# Side-chain changes in a nanobody against a DUF4406 domain protein

The target is a DUF4406 domain-containing protein from Pseudomonadota, and the sequence used may represent a single domain.

Target sequence: MKRLYIAGPMSGLPDLNFPAFHAEAARLRDLGYRVVNPAEINVDPSLGWAACMRADIAQLVTCDGVALLPGWENSRGARLEQHIAQSLGMPTVPAAALVDRVTEVEPCTC

Starting nanobody: DVQLVESGGGLVQPGGSLRLSCAASGFNLSRASMSWFRQAPGKEREFIGAIPPRTGKTYYADSEKGRFTISRDNSKNTLYLQMNSLRPEDTAVYYCAALDVVDEKDVGWLIYWGQGTLVTVSS

Predicted complex (target, then binder):
């Protein structure tokens, strides 16, 4: 199954935009994706940008691709995450374009 | 080669209607997740809606108020966006996009964009 990292703006938005991250994570999980959600990683943003980014990047590099929230282009953190993903050959796509269910289920009964 | 070409844009008065087309070549449109986006001047690209390949159930952005309808014609390999009750705020370049296009050499998760068609809503 594809493992997706959600990237998007947090700083300067109401509730650090966590509701948007949580809603998109829930939607993508309902479609069958495994989702890494930074709002679940960075529960205490007061730790500072660099500490949060280190935790996020550690998870990002384990993912198969990045789902981009609206406004990511104007976010320092999201731009860095997109750049890392692109440099590692990971697909980066608008999260909203992911509407098809992941139907590729290959259960192992060994 | 995968190609998406939008057409049907132009100048329309407020309250008017317009239908945009997105002709696909190099792949079977019915096998891809197809979507419409728009970008107003100085703004970020905004999702309008998408139609998945198998079910035909169309998804629209929460901000969309039911004025737009996405459809496709598999026999013409073409995606459509019907826009009604147009407002000046709808002025933008409209793009179609294809996700998970499959051909002999493409496997996986890529997004392809058309070049866009301009819609201007003004008196």

Both chains are numbered sequentially, without an antibody numbering scheme. The site centres on the target's largely nonpolar stretch from Pro91 to Val99, with Asp100 and Lys2 nearby. The starting nanobody meets it through CDR2, CDR3 and part of the framework. All structures and effects on binding described here are computational predictions, not measurements. Each mutant is compared with the baseline, the best design up to that point.

## Tyr59Gly

The CDR2 mutant Tyr59Gly ranks worse than the starting design, which remains the baseline. The tyrosine rests against target Val99, whereas the glycine mutant cannot be placed with confidence. Losing this nonpolar cover is a plausible cause, as is added backbone flexibility.

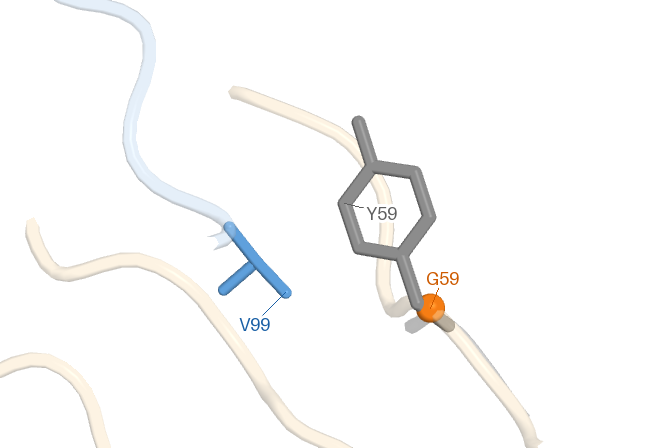
Tyr59Gly beside target Val99, with the old side chain in gray, the new residue in orange and the target in blue. Throughout, dashed lines are the polar contacts of just the one model drawn; only those that persist from model to model count as bonds in the text.

## Pro52Arg and Pro53Lys

Together, Pro52Arg and Pro53Lys in CDR2 have a large positive predicted effect, and both are carried forward. The prolines only lie against the target's Val99–Asp100 segment. Their replacements keep that packing, while Arg52 hydrogen-bonds to the backbone of target Val99 and the Lys53 backbone bonds to target Asp100. Binder Ser33 also gains a hydrogen bond to Asp100. Proline has no amide hydrogen to donate, so the benefit may come from the backbone as well as from positive charge near an aspartate. Neither change can be credited alone.

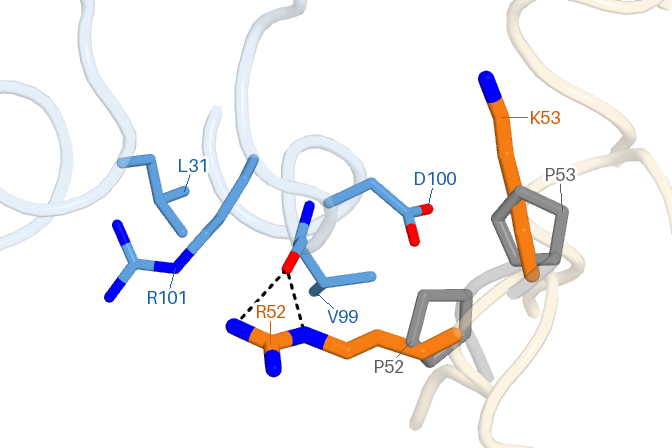
Pro52Arg and Pro53Lys with target Leu31, Val99, Asp100 and Arg101.

## Arg52Glu and Ile111Gln

Combining Arg52Glu with Ile111Gln in CDR3 gives a mutant that ranks worse and is set aside. Glu52 loses the bond to target Val99 and brings negative charge near target Asp100. Gln111 exchanges packing against target Val93 and Pro94 for a hydrogen bond to the neighbouring Thr92 backbone, and the binder shifts. Charge repulsion and lost nonpolar contact may both contribute.

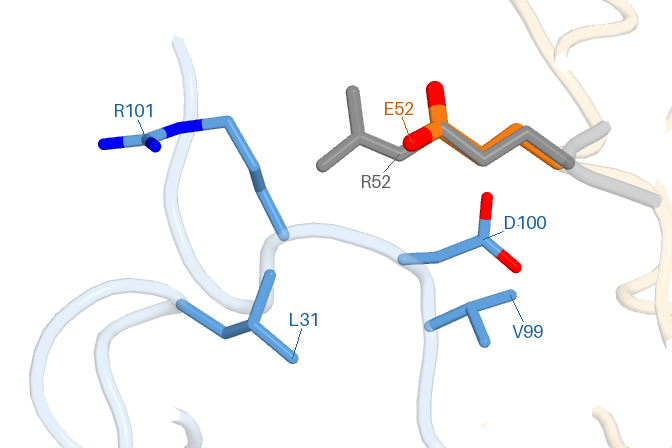
Arg52Glu with target Leu31, Val99, Asp100 and Arg101.

## Trp109Ile and Ile111Phe

With Trp109Ile and Ile111Phe in CDR3, the design ranks better and becomes the baseline. Trp109 touches target Lys2, Tyr33 and Pro91, of which isoleucine retains only Pro91. Phe111 preserves the contact with target Val93 and Pro94 and extends it to Ala97. Moving aromatic bulk along the loop may suit this surface better, although the individual contributions are unresolved.

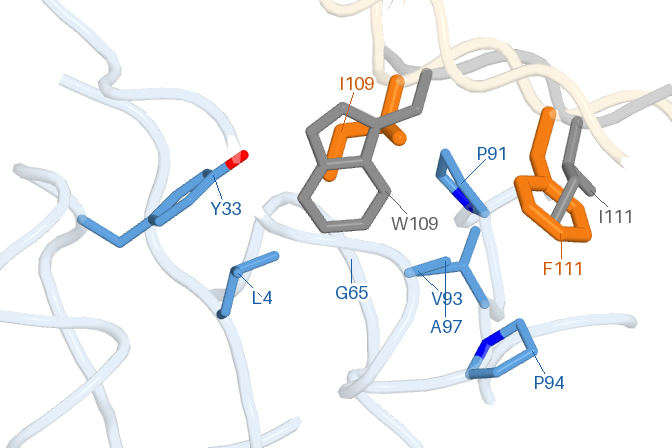
Trp109Ile and Ile111Phe among target residues including Tyr33, Pro91, Val93, Pro94 and Ala97.

## Arg52Leu and Gly108Ala

The predicted effect of Arg52Leu with Gly108Ala is negative, so neither is kept. Leucine still lies against target Val99 and Asp100, but its side chain cannot hydrogen-bond to the Val99 backbone. CDR3 position 108 only grazes target Lys2 with either residue. The missing arginine bond is the more visible explanation, though a cost from replacing glycine remains possible.

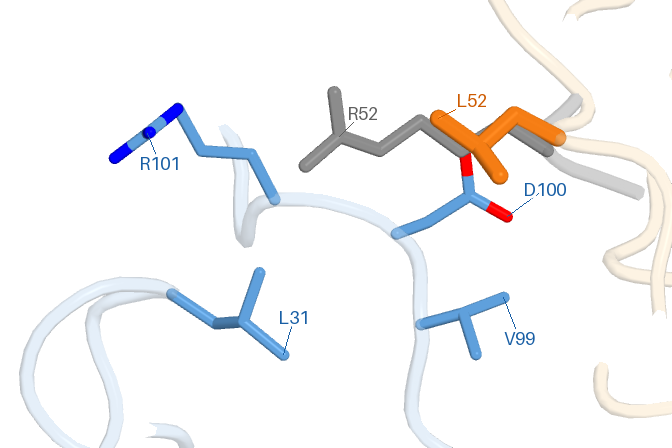
Arg52Leu with target Leu31, Val99, Asp100 and Arg101.

## Lys53Ser and Phe111Ala

The mutant carrying Lys53Ser and Phe111Ala ranks far worse and is dropped. Ser53 keeps the backbone bond to target Asp100 and also engages it through its hydroxyl, while binder Ser33 loses its own bond there. Ala111 scarcely reaches target Val93 and leaves Pro94 and Ala97. Removing the ring probably costs much of the fit, although the rearrangement around Asp100 may also matter.

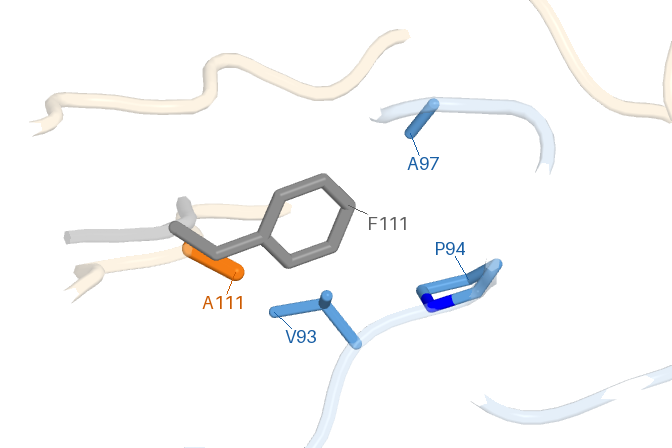
Phe111Ala with target Val93, Pro94 and Ala97.

## Phe111Tyr

On its own, Phe111Tyr has a large negative predicted effect, and phenylalanine stays. Tyrosine still meets target Val93 and Pro94 but no longer Ala97, and binder Trp113 loses contact with Pro94. The added hydroxyl seems poorly accommodated on this nonpolar patch, though such modest contact differences hardly explain the size of the effect.

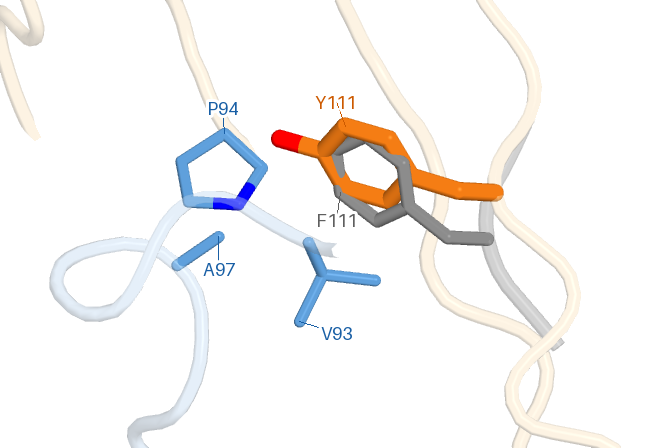
Phe111Tyr with target Val93, Pro94 and Ala97.

## Leu99Ser and Ile109Asp

Pairing Leu99Ser with Ile109Asp in CDR3 ranks far worse, leaving the baseline unchanged. Binder Leu99 originally sits against target Leu98, and binder Ile109 against target Pro91. The mutant yields no reliable arrangement of the complex, presumably because small polar or charged groups are poor partners for these hydrocarbon surfaces.

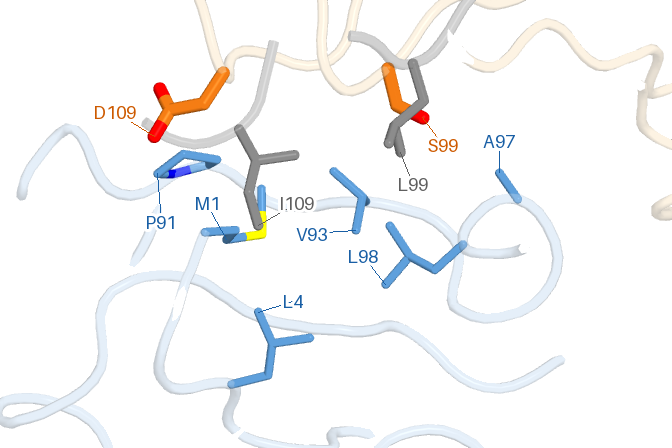
Leu99Ser and Ile109Asp with target residues including Pro91, Val93 and Leu98.

## Glu104Arg and Phe111Asp

For Glu104Arg and Phe111Asp, both in CDR3, the predicted effect is strongly negative, and the pair is discarded. In the baseline, binder Glu104 merely brushes target Lys2, whereas Phe111 covers target Val93, Pro94 and Ala97. The mutant's placement is too uncertain to assign contacts. A carboxylate facing that nonpolar patch is the likelier cause, consistent with the other replacements of Phe111.

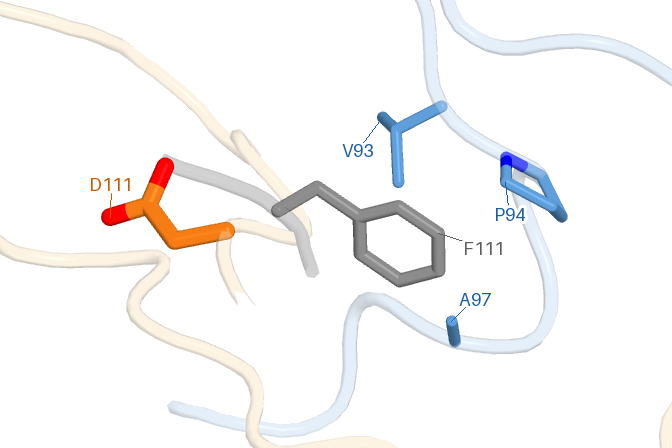
Phe111Asp with target Val93, Pro94 and Ala97.

## Leu99Phe

The single mutant Leu99Phe ranks far worse and is not retained. Phenylalanine keeps leucine's contact with target Leu98 and also reaches Val93, so the contacts do not explain the result. The rigid ring may fit the available space less well than a branched chain.

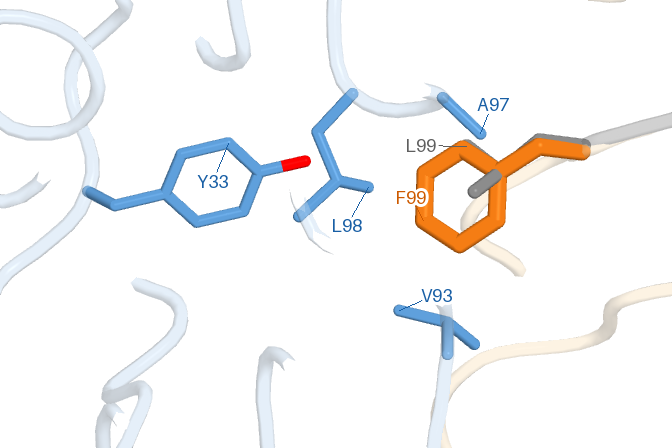
Leu99Phe with target Tyr33, Val93, Ala97 and Leu98.

## Val107Tyr

Val107Tyr in CDR3 has a positive predicted effect and joins the baseline. Valine engages the target only through a backbone hydrogen bond to Lys2. Tyrosine keeps it, lies against target Asp64, Gly89, Met90 and Pro91, and hydrogen-bonds to the backbone of target Leu88. Its broad ring and terminal hydroxyl appear well matched to a loop surface offering both packing and exposed backbone. Nearby, binder Leu99 gains contact with target Val93, while Phe111 loses target Ala97, suggesting that this particular contact is dispensable.

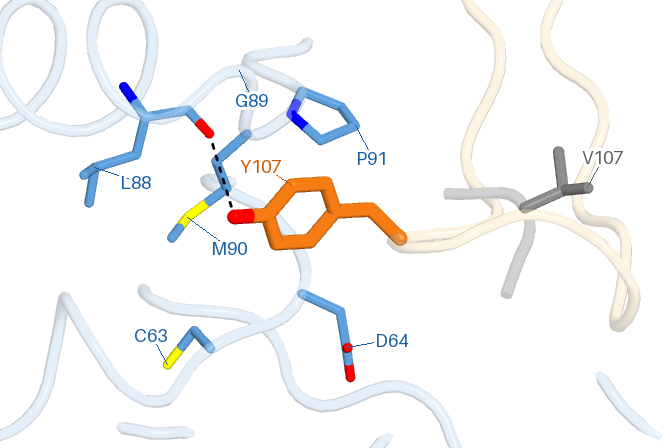
Val107Tyr, with the old binder superimposed on the new pose, beside target Cys63, Asp64 and Leu88 to Pro91.

## Thr55His and Tyr107Gln

With Thr55His and Tyr107Gln, the design ranks worse, and the baseline stands. CDR2 position 55 has no persistent target contact with either residue. Gln107 maintains none of tyrosine's interactions, even the backbone bond to target Lys2. Binder Ser33 also loses a backbone bond to target Asp100, and binder Arg54 a salt bridge to target Glu104. Removal of the tyrosine is the likelier source of these losses.

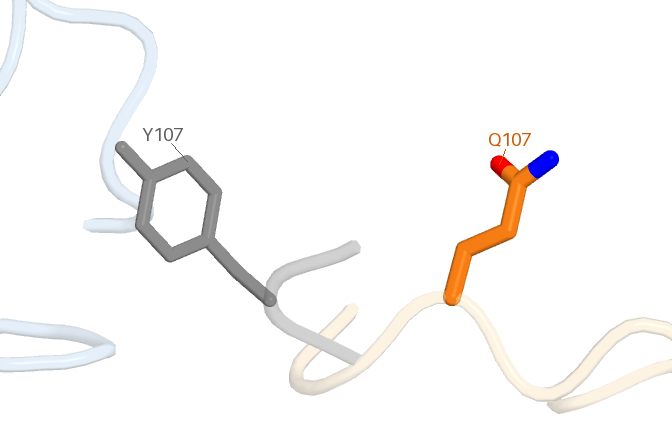
Tyr107Gln, with the old binder superimposed on the new pose and no target residue near enough to draw.

## Arg52Tyr and Tyr107Asn

Arg52Tyr together with Tyr107Asn ranks far worse and is rejected. Tyr52 stays against target Val99 and Asp100 but lacks arginine's bond to the Val99 backbone, and Asn107 only skims target Lys2. The binder's Ser33 backbone bond, Arg54 salt bridge and Tyr59 packing disappear too. Disturbing both ends of the interface may explain the size of the decline.

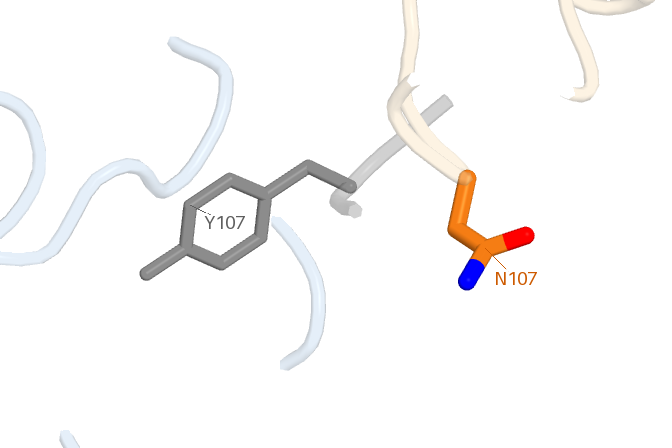
Tyr107Asn, with the old binder overlaid on the new pose and no target residue within drawing range.

## Ser33Phe and Ile109Leu

The changes Ser33Phe in CDR1 and Ile109Leu in CDR3 have a large negative predicted effect and are not carried forward. Ser33 bonds to target Asp100 through both backbone and side chain, whereas phenylalanine simply rests on Val99 and Asp100. Leu109 touches target Lys2 instead of Asp64 and Pro91. The binder shifts, and its Arg52 leaves target Val99 and forms a salt bridge with Asp100, apparently without compensating for the losses.

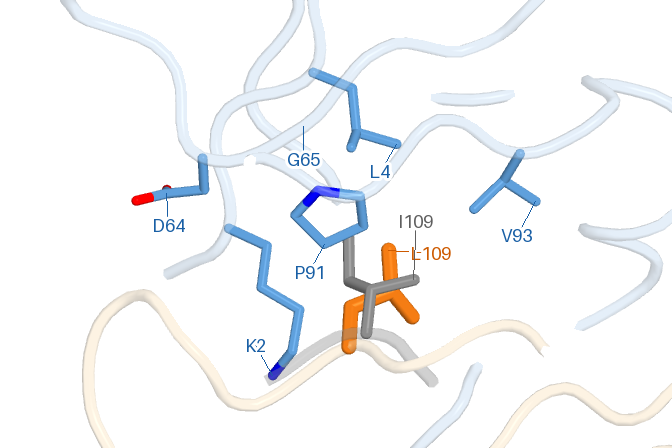
Ile109Leu with target residues including Lys2, Asp64 and Pro91.

## Ser33Lys and Leu99Trp

A mutant with Ser33Lys and Leu99Trp ranks far worse, so the baseline holds. The changes replace the serine bonded to target Asp100 and the leucine nestled against target Val93, Ala97 and Leu98. No dependable pose emerges. Both replacements may be too large, even though lysine complements the aspartate in charge.

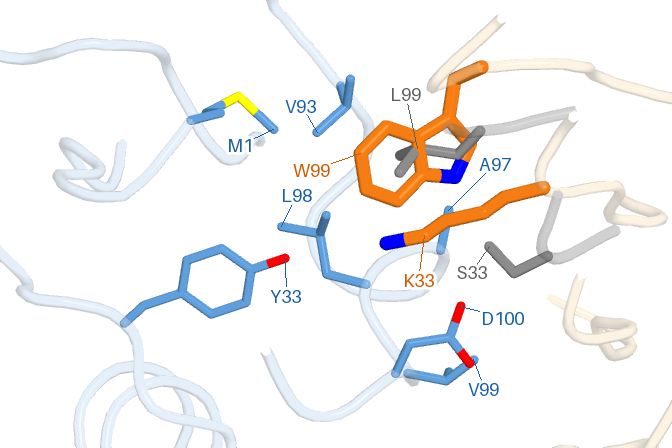
Ser33Lys and Leu99Trp with target residues including Val93, Leu98 and Asp100.

## Ser33Ile and Lys53Tyr

The predicted effect of Ser33Ile with Lys53Tyr is strongly negative, and neither is adopted. Both positions lose their hydrogen bonds to target Asp100: Ile33 touches Val99 instead, and Tyr53 makes no lasting contact. The binder moves, and its Arg52 again trades target Val99 for a salt bridge with Asp100. This suggests that the hydrogen bonds around the aspartate help set the binder's position.

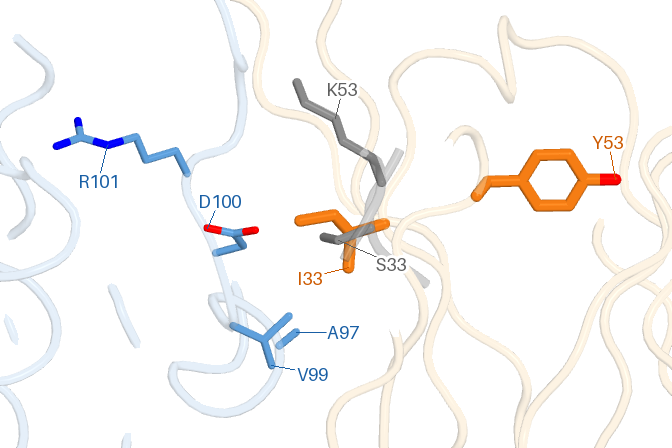
Ser33Ile and Lys53Tyr with target Ala97, Val99, Asp100 and Arg101.

## Pro52Arg, Pro53Lys, Val107Tyr, Trp109Ile and Ile111Phe combined

The best design overall carries these five changes. It ranks far better than the starting nanobody, and its interface is predicted with confidence.

Final nanobody: DVQLVESGGGLVQPGGSLRLSCAASGFNLSRASMSWFRQAPGKEREFIGAIRKRTGKTYYADSEKGRFTISRDNSKNTLYLQMNSLRPEDTAVYYCAALDVVDEKDYGILFYWGQGTLVTVSS

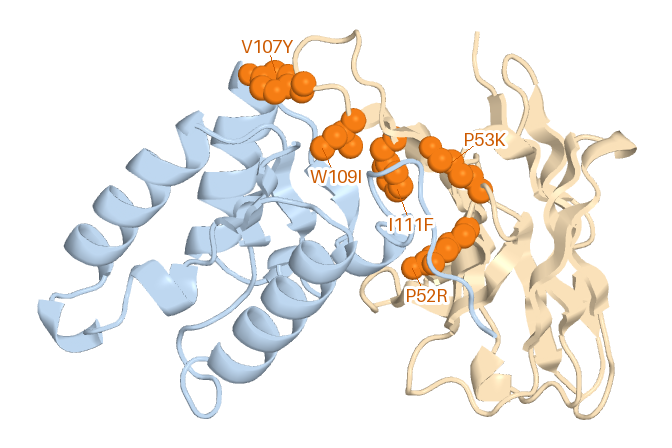
The final complex, with the target in pale blue, the binder in pale orange and side chains that differ from the start as orange spheres.

The predictions favor a binder that covers the target's Pro91–Leu98 stretch with closely fitted nonpolar side chains: phenylalanine at 111, leucine at 99 and isoleucine at 109. At one edge, they favor tyrosine at 107, which combines packing with a hydrogen bond to the target backbone. At the other, target Val99 and Asp100 are best met by a small hydrogen-bonding serine at 33, arginine at 52, a backbone donor such as lysine at 53 and tyrosine at 59. Single changes support the preferences at binder positions 59, 99, 107 and 111, while the rest are inferred from pairs.

The predictions disfavor polar or very small residues at 111, even tyrosine, and aromatic bulk at 99. They also weigh against large side chains at 33, negative charge at 52 or 109, and removal of the rings at 59 and 107.